# Learning to design a nanobody against the BppU N-terminal domain-containing protein

Target, BppU N-terminal domain-containing protein (possibly a single domain of it): MANYEDIVIKQGTDVAIELELINADGSKKDLTNHSVSAMMKRRYQDSANDPMTQAFNSVVVTPPTDGIVTLSLTNTQTDALTTRGRYLYDVELSYTDSAGNSIISRVVEGQIEVSPSVTK

Starting nanobody, numbered sequentially along its chain: QVQLQESGGGLVMTGGSLRLSCAVSGRTDKIKYMAWFRQAPGKEREFVSGMRVSTGYTYSADSVKDRFTISRDKTKNTVYLQMNSLKPEDTAVYYCAASPSSRISIFTNDDVYDYWGQGTQVTVSS

Backbone model:
Amino acid sequence: MANYEDIVIKQGTDVAIELELINADGSKKDLTNHSVSAMMKRRYQDSANDPMTQAFNSVVVTPPTDGIVTLSLTNTQTDALTTRGRYLYDVELSYTDSAGNSIISRVVEGQIEVSPSVTK
Amino acid sequence: QVQLQESGGGLVMTGGSLRLSCAVSGRTDKIKYMAWFRQAPGKEREFVSGMRVSTGYTYSADSVKDRFTISRDKTKNTVYLQMNSLKPEDTAVYYCAASPSSRISIFTNDDVYDYWGQGTQVTVSS
Repeated sequence: MANYEDIVIKQGTDVAIELELINADGSKKDLTNHSVSAMMKRRYQDSANDPMTQAFNSVVVTPPTDGIVTLSLTNTQTDALTTRGRYLYDVELSYTDSAGNSIISRVVEGQIEVSPSVTK
Repeated sequence: QVQLQESGGGLVMTGGSLRLSCAVSGRTDKIKYMAWFRQAPGKEREFVSGMRVSTGYTYSADSVKDRFTISRDKTKNTVYLQMNSLKPEDTAVYYCAASPSSRISIFTNDDVYDYWGQGTQVTVSS
């Protein structure tokens, strides 16, 4: 089940976000052999090449049994987000099960408000 | 509940090195993140480098990532910032900060940090 979480980031700054992923029963999600991807877009249908679309640098933090993911954008990436307001984002995990099936799940989704930089 | 005290600031020449220390005391068992921020005169406070205490995972701002390293000595309950190849633009008051953060933490944002030190001045001369 994807959790809905709204985030505020500041344009032109480095951003690093930690997500603690928890199963419905309250236990930490085991991210062993998982990979993570996350993206933000102005609109649902925008392409990966849209100037306002950014892919997060995403990492499963060691040990993967702690259920921790870090998402980051450099100050250059956030500076490119010149359209003010809210963006859509989600975080997806993927792994290959014992039968060889690729399993993809959306674990977090929401909106990101990009706050403009203040000169003073 | 948590007290932070920075030390190790001072005057250093361009290209030099300096190590800042942040002594952590009080109720430290709930702290998830430690970070360094800095503020130059007339500028907003900005993130420098941070770590997740339990795993040692670190993240540093692009402008310093090849020059500054955050570390922790668990036995002394002290967080350090090793600053190498210092530049005049690194001149600022440096602050140590701590956060008990929850499920989503933007640990580069200063508003997620509940505890702050008084700051230590670093001045880099040309």

All structures and outcomes here come from a prediction model, and none is a laboratory measurement.

## 1. Y33H

What happens when the binder's Y33, in CDR1, becomes histidine?

Prediction: Y33H ranks far better than the starting design and becomes the parent, the design on which further swaps are made and against which they are judged.

The model cannot place the starting nanobody on the target with confidence. In the variant, H33 rests against the target's E18 and hydrogen-bonds to it. Histidine is shorter than tyrosine, and its ring nitrogens can donate a hydrogen bond to a carboxylate, which may help anchor the binder.

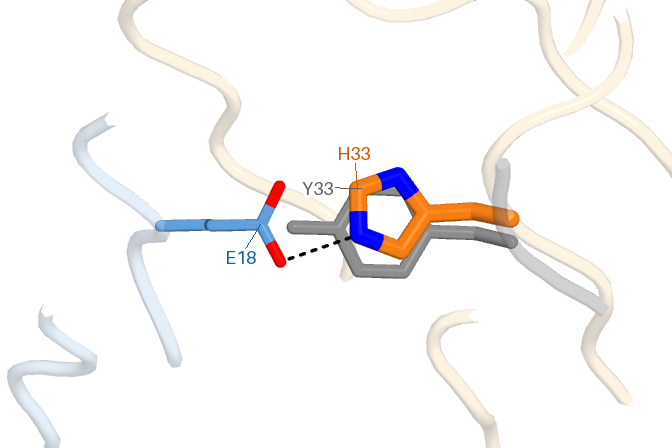
Y33H beside the target's E18, with the old side chain in gray, the new one in orange and target residues in blue. In every panel, a dashed line is a polar contact in that particular model; some don't hold up in repeat predictions, and the text doesn't count them.

## 2. R103Y

How does tyrosine fare in place of the binder's R103, in CDR3?

Prediction: The swap is predicted to be neutral, and the parent keeps R103.

R103 makes a backbone-to-backbone hydrogen bond with the target's E20 and lies against both E20 and I22. Tyrosine keeps the bond but gives up the packing. This suggests that the main chain matters more here than arginine's charge or packing.

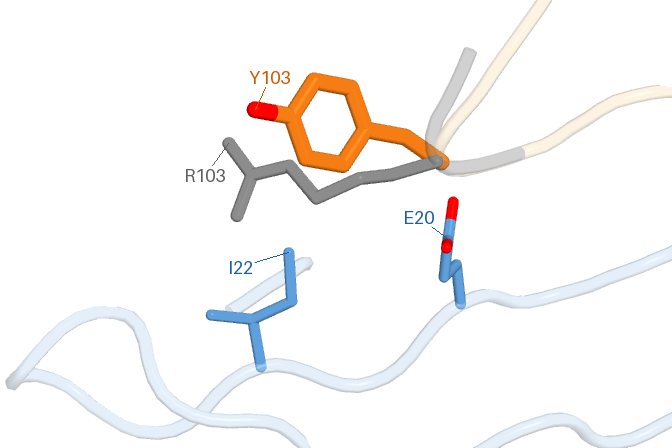
R103Y with the target's E20 and I22.

## 3. S102I

What if the neighboring S102 of CDR3 becomes isoleucine?

Prediction: This variant ranks far worse, so S102 stays.

Serine only grazes the target's E20, yet with isoleucine the model no longer settles on a binding position. So faint a contact does not explain the loss. A bulky, branched side chain may disturb the shape of the loop.

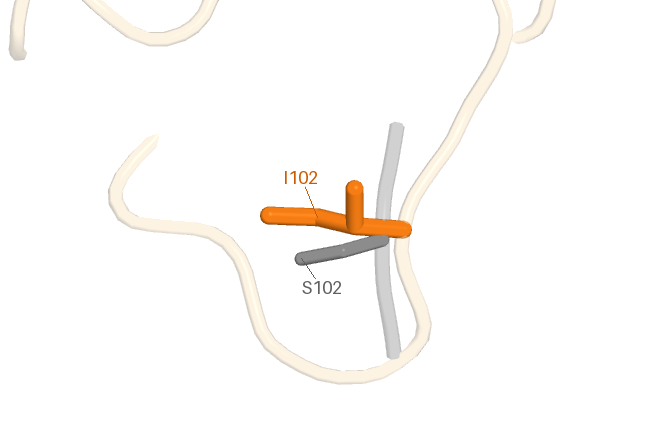
S102I, with no target residue near enough to be drawn.

## 4. R103M

What does methionine do at the binder's position 103?

Prediction: R103M is predicted to be strongly deleterious and is set aside.

The parent's R103 bonds to the backbone of the target's E20 and touches E20 and I22, whereas the methionine variant has no reliable placement. Methionine is long and flexible like arginine, but uncharged. Lost charge alone is an unlikely cause, since uncharged tyrosine is tolerated, and the contacts leave the difference unexplained.

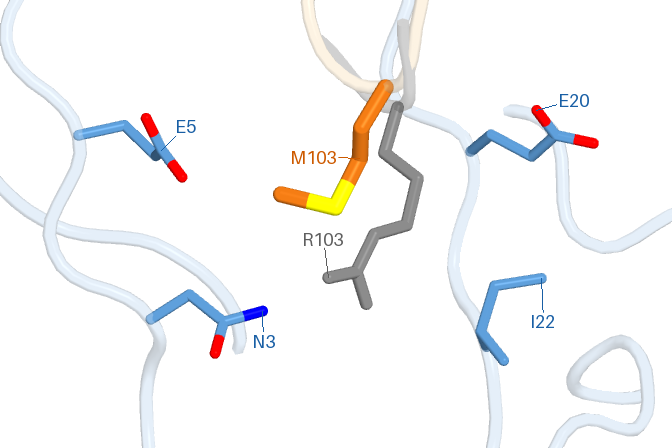
R103M with the target's N3, E5, E20 and I22.

## 5. S105V

How does the design respond to valine in place of S105, in CDR3?

Prediction: It ranks better, and the parent now carries H33 and V105.

Serine and valine make the same backbone-to-backbone hydrogen bond with the target's E18, so no new contact accounts for the gain. E18 lies in a strand, and valine, which branches at its beta carbon, favors an extended backbone. It may hold CDR3 in a shape suited to pairing with that strand.

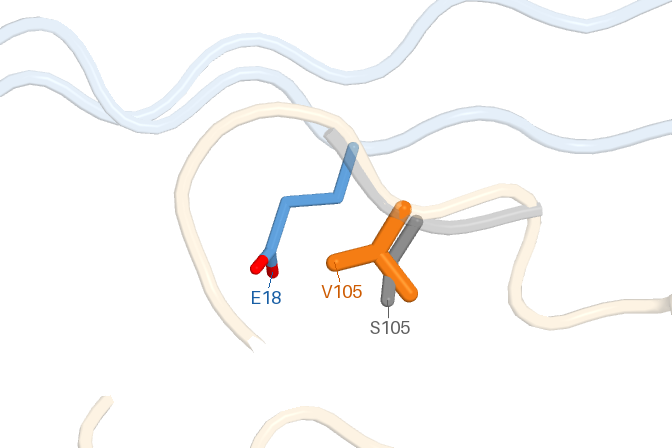
S105V with the target's E18.

## 6. Y59S

What follows from swapping Y59, in CDR2, for serine?

Prediction: The variant is predicted to bind far worse, and Y59 is retained.

The tyrosine lies across the target's A16 and S72, while serine just brushes A16. Elsewhere, the binder's F107 loses contact with the target's T70, and the binder's N109 gains a hydrogen bond to the backbone of the target's V8. The broad ring probably supplies a supporting surface that the new bond cannot replace.

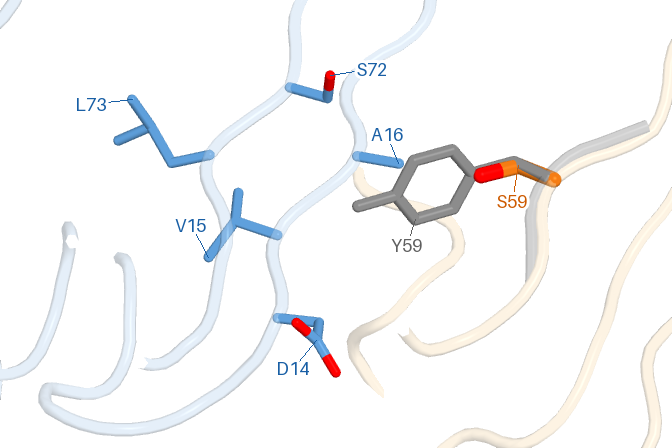
Y59S with the target's D14, V15, A16, S72 and L73.

## 7. V105A

What is the effect of alanine at the binder's position 105?

Prediction: V105A ranks worse, leaving valine in place.

The backbone hydrogen bond with the target's E18 is present with either residue. Alanine, like serine, is unbranched and less inclined than valine to form a strand. That both rank below valine fits the idea that this side chain works by shaping the backbone.

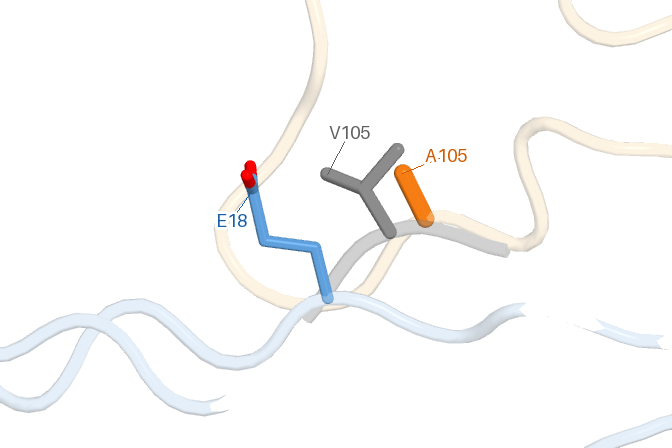
V105A with the target's E18.

## 8. R103G

What happens when glycine replaces the binder's R103?

Prediction: The swap is predicted to be strongly beneficial, and G103 joins H33 and V105 in the parent.

In this parent, arginine touches the target's I22 and bonds to the backbone of E20. Glycine gives up the I22 contact and keeps the bond. With no side chain, it can adopt backbone angles that other residues find costly, so it may let CDR3 meet the target strand with less strain.

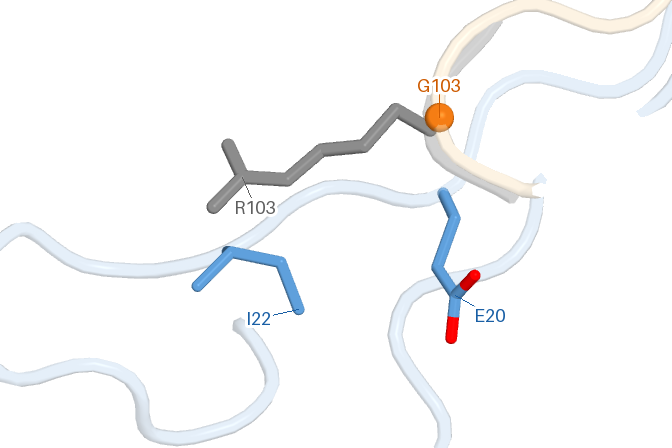
R103G with the target's E20 and I22.

## 9. F107I

How does isoleucine compare with F107 in the binder's CDR3?

Prediction: The two rank about the same, and the parent keeps F107.

Phenylalanine forms a backbone-to-backbone hydrogen bond with the target's A16 and spreads over A16, I17, E18 and T70. Isoleucine retains the bond and nestles against A16 alone. The ring's wider reach appears dispensable, at least when its replacement is hydrophobic and suits a strand.

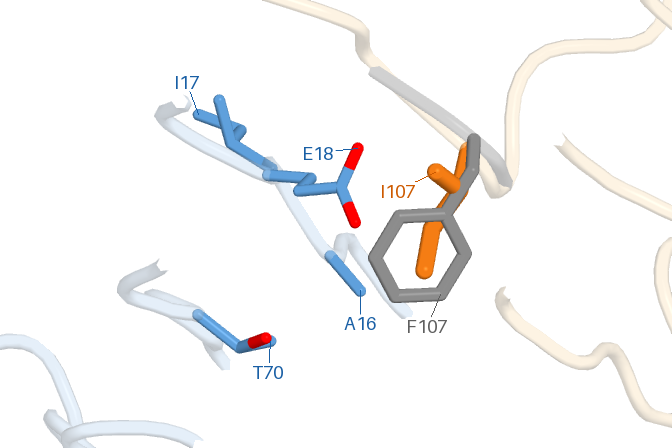
F107I with the target's A16, I17, E18 and T70.

## 10. I31L

What comes of exchanging I31, in CDR1, for leucine?

Prediction: I31L is predicted to be neutral and is not carried forward.

Neither residue makes a lasting contact with the target. The two have the same size and similar hydrophobicity, so moving the branch point probably changes little that the target encounters.

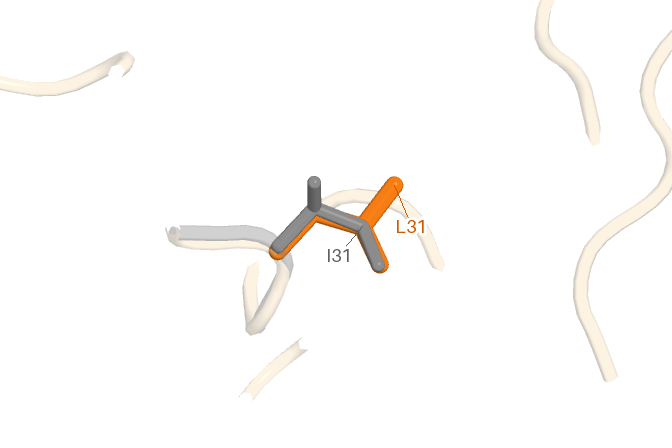
I31L, with no target residue within drawing distance.

## 11. I106L

And what does the same swap do at I106, in CDR3?

Prediction: The ranking is essentially unchanged, and I106 remains.

Isoleucine sits against the target's I7 and I17, a hydrophobic patch formed by strand residues. Leucine keeps I17 but loses I7. The patch seems to accept either aliphatic shape, even with less complete coverage.

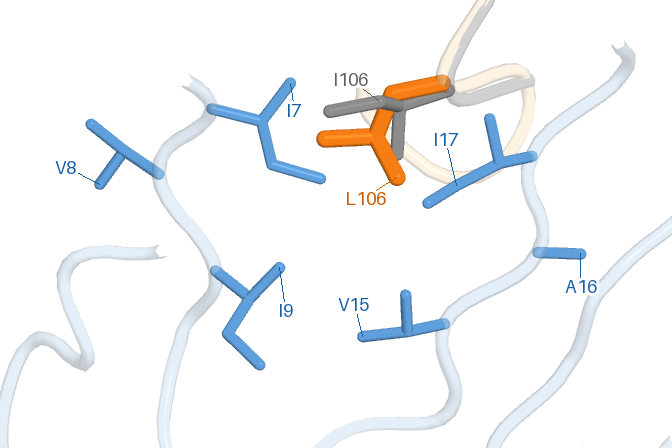
I106L with the target's I7, V8, I9, V15, A16 and I17.

## 12. I104E

What if glutamate takes the place of I104, in CDR3?

Prediction: The swap is predicted to be deleterious, so the parent holds on to I104.

Isoleucine fits against the target's E5, L19 and V108. Glutamate still touches E5 and L19, trades V108 for I17, and hydrogen-bonds to the target's Y89. The binder's G103 also gains a hydrogen bond from its backbone to the target's E20. However, the new negative charge sits close to that of E5 and among hydrophobic side chains. Repulsion and the cost of shedding water probably outweigh the added bonds.

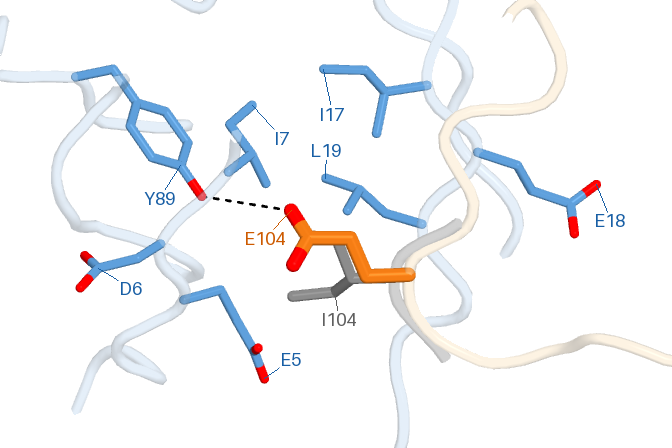
I104E with the target's E5, D6, I7, I17, E18, L19 and Y89.

## 13. D110Y

How does the design fare with tyrosine instead of D110, in CDR3?

Prediction: This variant ranks level with the parent, which keeps D110.

Neither aspartate nor tyrosine engages the target consistently. Removing a charge and adding a ring has little effect, which suggests that this part of CDR3 lies outside the working interface.

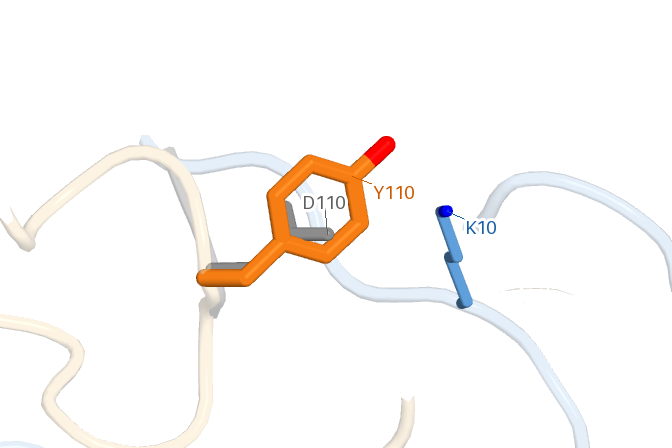
D110Y with the target's K10.

## 14. G103I

What does isoleucine do in place of the binder's G103?

Prediction: G103I ranks far worse, and glycine stays.

Glycine pairs with the backbone of the target's E20, but with isoleucine the model cannot dock the binder confidently. Beta branching restricts the backbone, possibly just where it needs freedom. Size alone does not order the results here, since tyrosine matches arginine while methionine falls far below it.

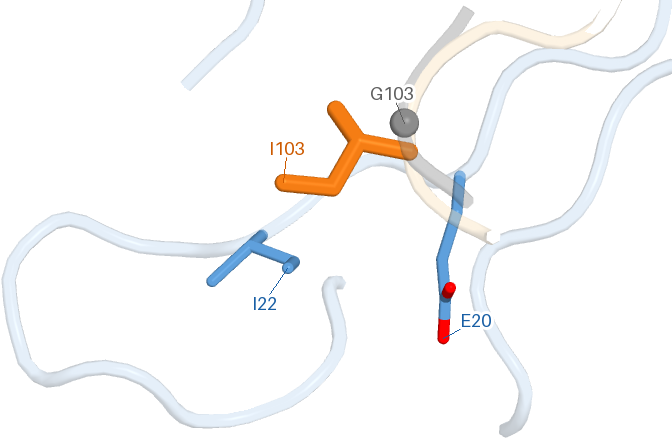
G103I with the target's E20 and I22.

## 15. H33M

What happens when methionine replaces H33, in CDR1?

Prediction: The variant is predicted to bind much worse, and H33 is kept.

Methionine still leans on the target's E18 but cannot donate the hydrogen bond that histidine does. A new contact between the binder's T108 and the target's D14 does not rescue the ranking. Since the starting tyrosine also fares poorly despite its hydroxyl, the position seems to need a donor with the right reach and geometry.

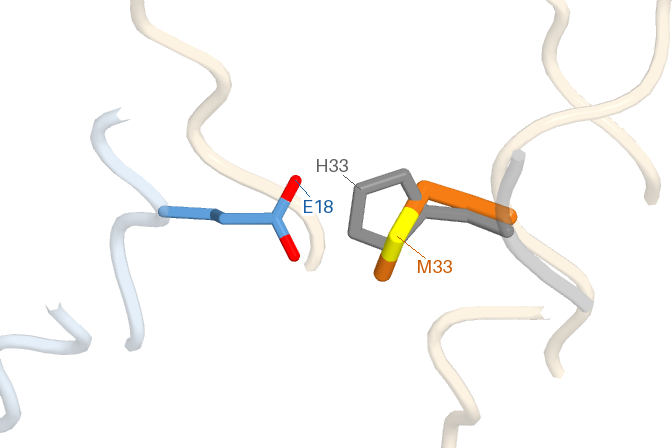
H33M with the target's E18.

## 16. V105K

How does lysine perform at the binder's position 105?

Prediction: V105K is predicted to be highly deleterious, and the parent retains valine.

Lysine keeps the backbone bond with the target's E18 but forms no salt bridge to it, and the surrounding interface shifts. The binder's G103 loses its backbone pairing with the target's E20, while its Y59 and F107 lose their packing against the target's S72 and A16, respectively.

In exchange, the binder's D62 touches the target's T74, its I104 reaches the target's I7, and its T108 bonds to the backbone of the target's D14. A long, charged side chain without beta branching may unsettle the strand pairing that valine supports.

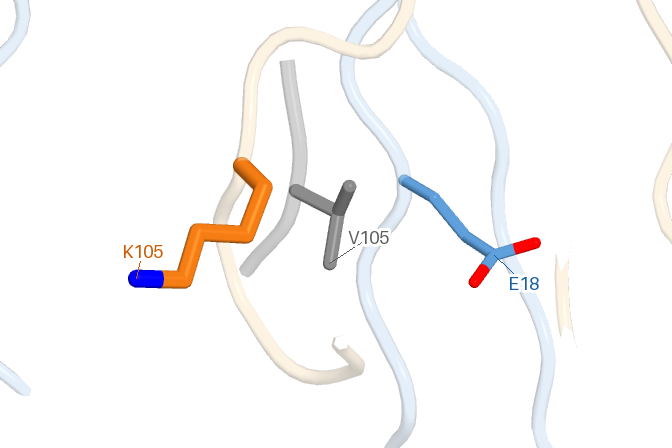
V105K with the target's E18.

## 17. I106R

What is the result of putting arginine at I106, in CDR3?

Prediction: It ranks worse, so the parent keeps I106.

Arginine preserves the contacts with the target's I7 and I17 and adds a hydrogen bond to the backbone of V8. The contacts alone therefore do not explain the decline. Because leucine is tolerated here, a plausible cause is the cost of placing a charge against a hydrophobic patch.

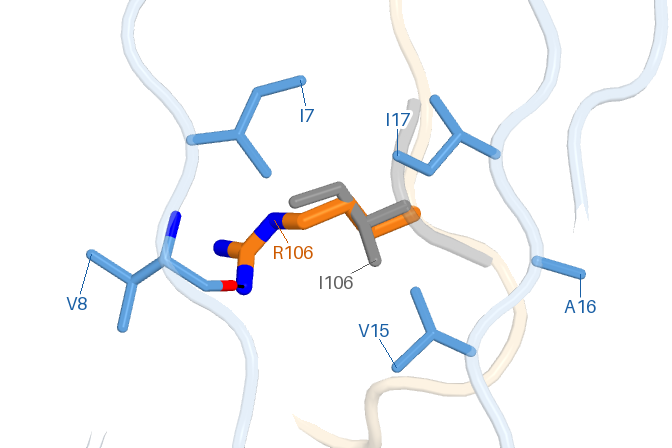
I106R with the target's I7, V8, V15, A16 and I17.

## The best design

The overall best is the variant from trial 8, carrying Y33H, R103G and S105V. It ranks far better than the starting design, and its interface is predicted with confidence.

Final sequence: QVQLQESGGGLVMTGGSLRLSCAVSGRTDKIKHMAWFRQAPGKEREFVSGMRVSTGYTYSADSVKDRFTISRDKTKNTVYLQMNSLKPEDTAVYYCAASPSSGIVIFTNDDVYDYWGQGTQVTVSS

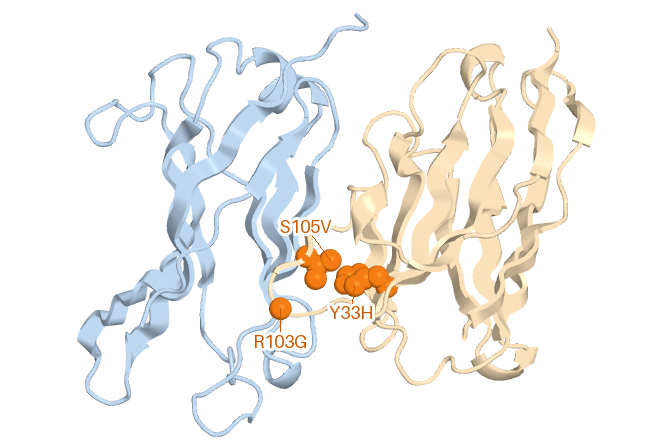
The final complex, with the target in pale blue, the binder in pale orange and the side chains that differ from the start as orange spheres.

## What this target wants from a binder

The predictions favor a CDR3 that runs along the target's strand, with the binder's G103, V105 and F107 pairing backbone to backbone with the target's E20, E18 and A16. Glycine does best at 103 and valine at 105, probably through their effects on backbone shape. Position 107 accepts phenylalanine or isoleucine.

Between these, the model prefers hydrophobic side chains. The binder's I104 meets the target's E5, L19 and V108, and its I106 covers the target's I7 and I17, with leucine an equal alternative at 106.

Outside CDR3, the predictions favor histidine at 33, hydrogen-bonded to the target's E18, and the large ring of Y59 over the target's A16 and S72.

Other modelled contacts are untested by swaps. The binder's R52 forms salt bridges with the target's E18 and E20, its T55 and Y57 touch the target's V61, and Y57 also reaches T70. The binder's T108 lies against the target's V15 and A16 and bonds to the A16 backbone, and the backbone of framework residue D62 bonds to the target's D14.

The predictions argue against the charged residues tried at binder positions 104 to 106, even those that add hydrogen bonds. They also disfavor isoleucine at 102, isoleucine or methionine at 103, alanine or serine at 105, tyrosine or methionine at 33, and shrinking Y59 to serine.